Designing a minibinder against an Alba-like protein

The target is the DNA/RNA-binding protein Alba-like domain-containing protein from a Thermoprotei archaeon.

Target sequence, possibly a single domain: MNAEERCVVYVGGKALARYVLALLYKFNVEGCGGVDVVARGAYVYRAVSAVVAFLQLMGRGYAAVDVRIGTVALRSSSDERRVSKISIRVERMDVVP

Starting binder sequence: DEEIKEEFRRIVESGIKAFKSADPNDPEAMREVRARVIRRFRALYERMKNSKDEKLKEDARAMLRLLKQAPEEENKEILEAFLEIFFDAQ

All structures and binding outcomes here are computed predictions, not experimental measurements.

1. The first variant combines K55R and E77L. Binder K55, on helix 3, rests against target N28, while E77, on helix 4, grazes target A15. For this variant, we'd expect binding to be far weaker than that of the starting design, which remains the running best. The variant cannot be placed reliably on the target, so no contacts explain the loss.

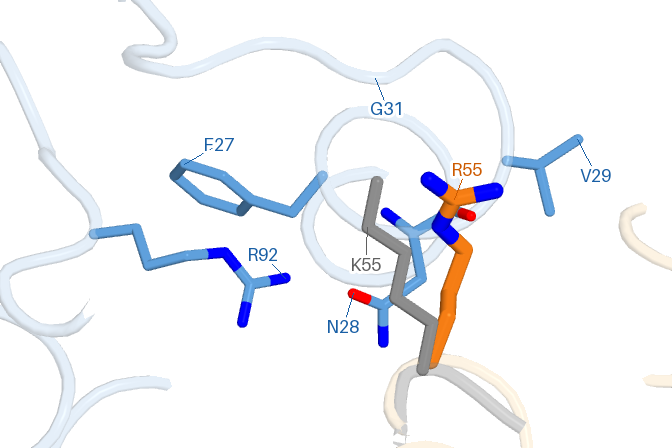
K55R overlaid on the earlier pose near target N28 and V29, with the old side chain gray, the new one orange and target residues blue. In every panel, a dashed line is a polar contact in that particular model; the description keeps to bonds found in a majority of the models.

2. E84Y and F86Y both alter helix 4. Binder E84 forms a salt bridge with target R18, and F86 lies against target L21, L24, Y25 and V29. Introducing the pair sharply lowers predicted affinity, and neither is kept. No dependable pose emerges. Losing the charge pair could hurt, as could pushing a hydroxyl into a nonpolar patch.

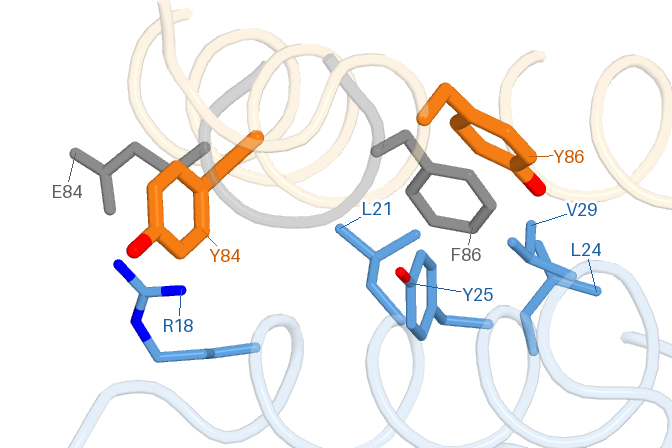
E84Y and F86Y overlaid on the earlier pose near target R18, L21, L24, Y25 and V29.

3. K55R now comes with E58N. Binder K55 touches target N28; E58 hydrogen-bonds to target N28 and Y62, contacts M58 and Y62, and forms a salt bridge with R92. Of the two designs, the better predicted binder is by far the running best. R55 reaches the target's N28 backbone and V29, but N58 only brushes N28, and binder D59 leaves target L24. The lost E58 network may matter in this setting, though neither substitution is tested alone.

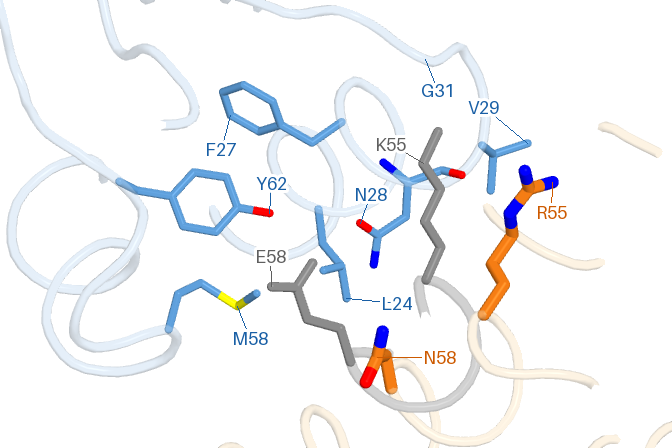
K55R and E58N beside target N28, V29, M58 and Y62.

4. E58D shortens that same binder glutamate, and A62G removes a methyl group lying lightly against target L24, L57 and M58. With both, the modelled association seems to deteriorate greatly, and they are dropped. D58 retains hydrogen bonds to target N28 and Y62 but loses the packing and the R92 salt bridge. Shorter reach is a possible cause, and flexible glycine may also destabilize helix 3.

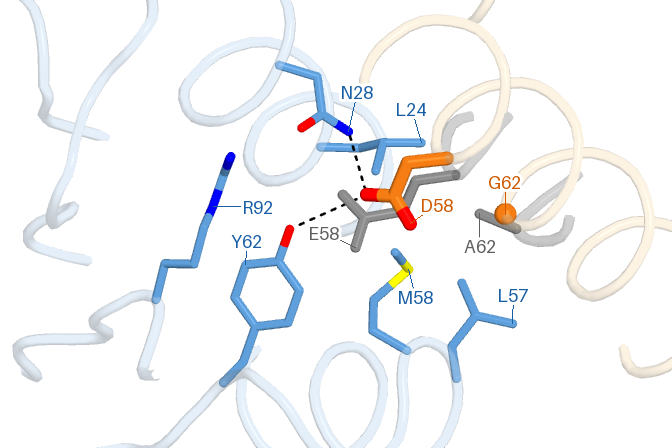
E58D and A62G near target L24, N28, M58, Y62 and R92.

5. Next come M63S and I85Y. Binder M63 skims target L21, while I85 sits against L21 and Y25. Seemingly, this variant's computed affinity is much lower than the running best's, so it is set aside. Its placement is uncertain. Tyrosine may be too bulky for the isoleucine's site, but serine could also weaken the binder's fold.

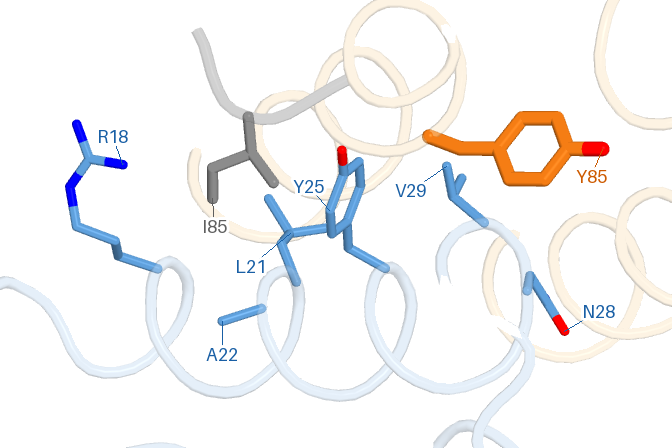
I85Y overlaid on the earlier pose near target L21, A22 and Y25.

6. This variant carries D59S, L66Y and I78L. Binder D59 contacts target L24 and hydrogen-bonds to N28, L66 meets target L21 and L57, and I78 grazes target A17 and L21. We'd expect its binding to be weaker than that of the running best, which stays. S59 keeps the hydrogen bond but loses its packing, Y66 spreads over target A17, V20, L21 and L57, and L78 settles against L21. These added contacts do not explain the result: touching more residues need not mean fitting better.

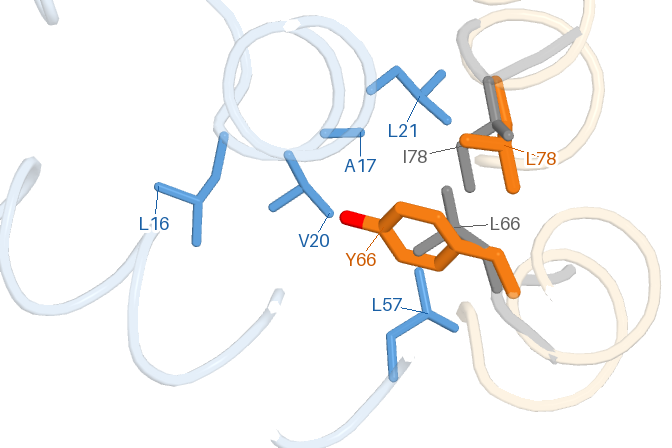
L66Y and I78L near target A17, V20, L21 and L57.

7. K55M and D59A replace two charged binder residues touching target N28, while F86G removes the ring lying on target L21, L24, Y25 and V29. Introducing all three greatly lowers predicted affinity, and none is retained. The model settles on no trustworthy pose. Stripping a large nonpolar side chain from that patch is a plausible cause, though not an isolated one.

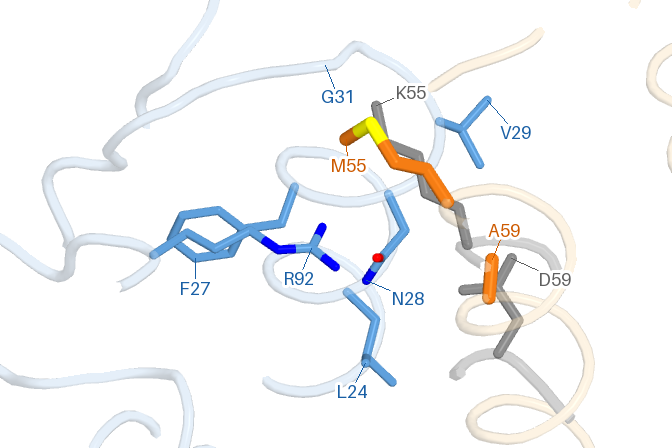
K55M and D59A beside target L24, N28 and V29.

8. Consider K55G, A62Y and A81V. Binder K55 touches target N28, A62 sits close to target L24, L57 and M58, and A81 contacts target R18. Between this variant and the running best, the predictions strongly prefer the running best. The variant's binding geometry is unresolved. Tyrosine may overfill the space at position 62, and glycine may loosen the helix.

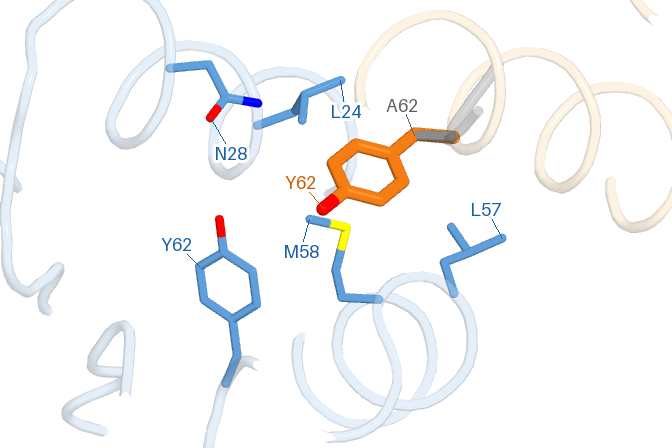
A62Y near target L24, L57 and M58.

9. E58K, L66G and E77D arrive together. Binder E58 pairs with target R92, L66 lies against target L21 and L57, and E77 brushes target A15. With these substitutions, the predicted association deteriorates markedly, leaving the running best unchanged. Without a reliable pose, we can only suggest that lysine repels target R92 or that glycine leaves a hydrophobic gap.

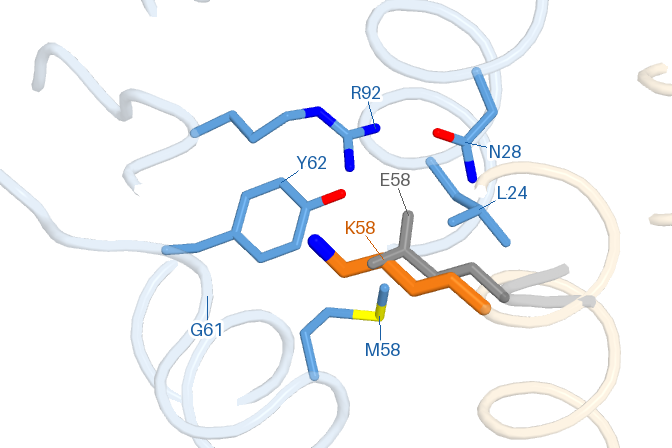
E58K overlaid on the earlier pose near target N28, Y62 and R92.

10. Now take R65M, L66V and I85T. Binder R65 rests on target L57 and hydrogen-bonds to its backbone; L66 and I85 together cover target L21, Y25 and L57. The variant's modelled affinity appears far lower than the running best's, and it is discarded. Its contacts cannot be assigned with confidence. Methionine cannot donate arginine's hydrogen bond, and the smaller valine and threonine probably bury less nonpolar surface.

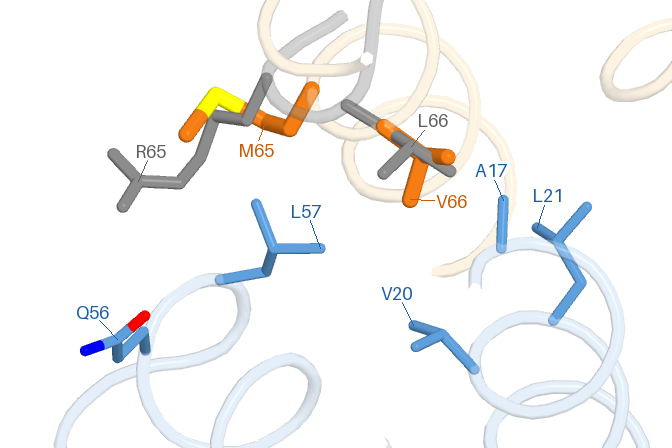
R65M and L66V near target L21, Q56 and L57.

11. K55T and R65I change the binder's contact with target N28 and its hydrogen bond donor to the target L57 backbone. For this variant, we'd expect much weaker binding, so the running best stands. T55 and I65 still touch the same partners, and binder R61 takes over the backbone bond, although E58 stops packing against target Y62. Such modest changes hardly explain the loss; two beta-branched residues may strain helix 3.

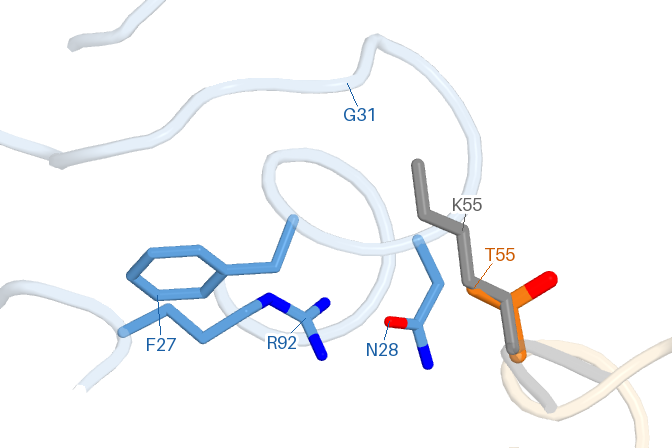
K55T beside target F27 and N28.

12. D59I is paired with L64G. Binder D59 touches target L24 and N28 and hydrogen-bonds to the latter, while L64 makes no consistent target contact. Introducing them raises predicted affinity, and this variant becomes the running best. I59 keeps both packing partners without the hydrogen bond. Binder E58 gains packing against target N28 and I78 against target A17, while F86 leaves target L21. Isoleucine plausibly suits the surface beside L24 better than a charge that must shed water. G64 has no steady contact either, but an indirect contribution remains possible.

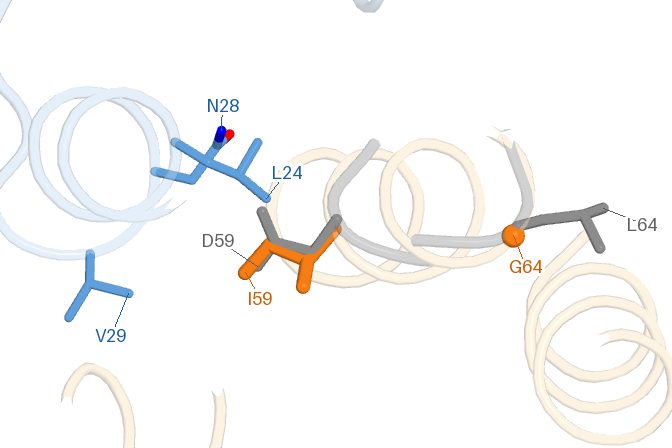
D59I and L64G with target L24, N28 and V29.

13. E58N and R65F are made on this new background. Binder E58 hydrogen-bonds to target N28 and Y62 and touches M58; R65 bonds to the target backbone at Q56 and L57. Of the two designs, the running best remains the better predicted binder. N58 keeps target N28 and M58 as partners, F65 merely leans on L57, and binder I59 loses its N28 contact. Phenylalanine's inability to make the backbone bonds is a likely cost.

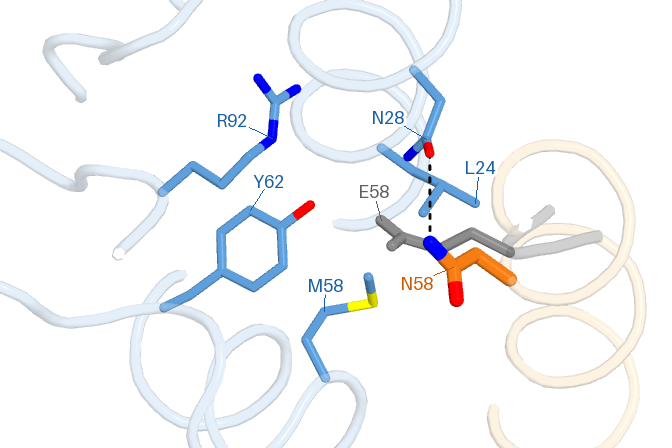
E58N near target N28, M58 and Y62.

14. E58N is now combined with Q69R and A81I. Binder E58 engages target N28, M58 and Y62, Q69 grazes target L57, and A81 touches target R18. With these substitutions, the modelled association seems to improve, and all three enter the running best. N58 retains only a hydrogen bond to target N28, R69 brushes Q56, and I81 spans R18 and L21. Extra hydrophobic coverage from I81 may supply the gain, but is not isolated. E58N thus appears in both favored and disfavored variants, leaving its own effect unknown.

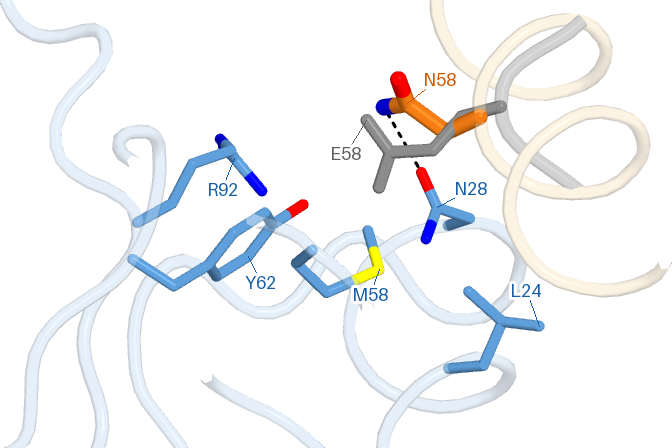
E58N with target L24, N28, M58 and Y62.

15. S51T, A62V and M63L follow. Binder S51 lies in a loop without steady target contact, A62 now nestles against target L24 and L57, and M63 skims target L21. Seemingly, the variant's computed affinity is lower than the running best's, so it is not adopted. V62 adds target M58, T51 and L63 make no lasting contact, and binder R65 loses its bond to target Q56. Extra bulk at position 62 may shift the helix unfavorably.

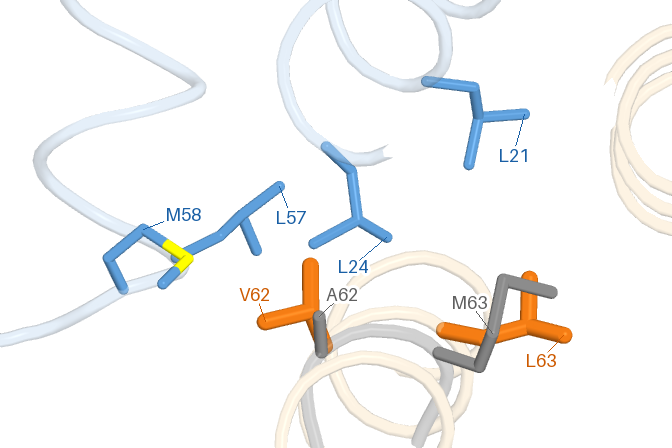
A62V and M63L near target L21, L24, L57 and M58.

16. This variant combines R65K, R69H and F82V. Binder R65 bonds to the target backbone at Q56 and L57, R69 brushes Q56, and F82 rests on target L21. We'd expect its binding to be far weaker than that of the running best, which is retained. K65 holds onto target L57 but not Q56, H69 grazes L57, and V82 has no steady contact. Lost coverage of L21 and reduced hydrogen bonding may both contribute.

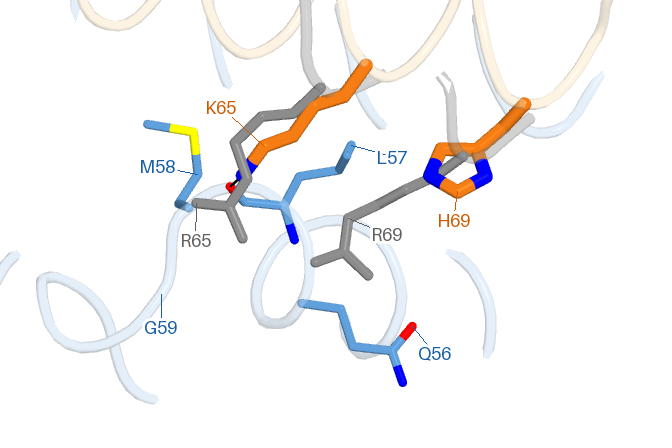
R65K and R69H beside target Q56, L57 and M58.

The best design overall is variant 14, carrying E58N, D59I, L64G, Q69R and A81I. It is predicted to bind far better than the start, with a confidently modelled interface.

Final sequence: DEEIKEEFRRIVESGIKAFKSADPNDPEAMREVRARVIRRFRALYERMKNSKDEKLKNIARAMGRLLKRAPEEENKEILEIFLEIFFDAQ

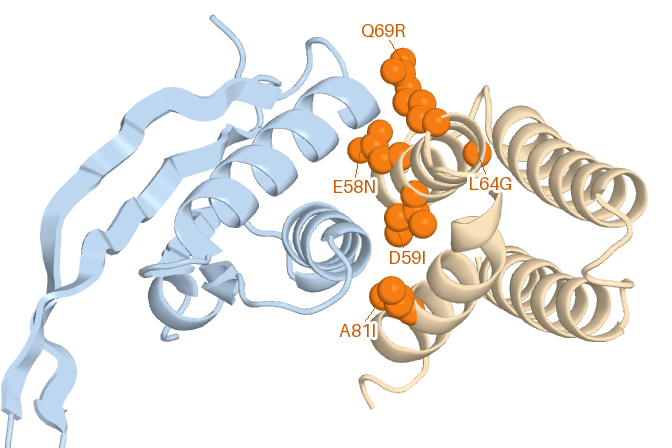
The whole final complex, with the target pale blue, the binder pale orange and side chains that differ from the start as orange spheres.

The predictions favor a binder whose helices 3 and 4 cover the target's largely nonpolar L21, L24, Y25, V29 and L57. On the binder, this means isoleucines at 59, 81 and 85, leucine at 66, phenylalanines at 82 and 86, and a small alanine at 62. Polar residues complete the interface: K55 rests against target N28, N58 hydrogen-bonds to it, R65 bonds to the target backbone at Q56 and L57, and E84 pairs with target R18.

Because substitutions always come in groups, each preference is an inference. Within that limit, the predictions favor avoiding smaller side chains at binder positions 66, 82, 85 and 86, tyrosine in place of the nonpolar contact residues, added bulk at 62, and replacement of K55, R65 or E84.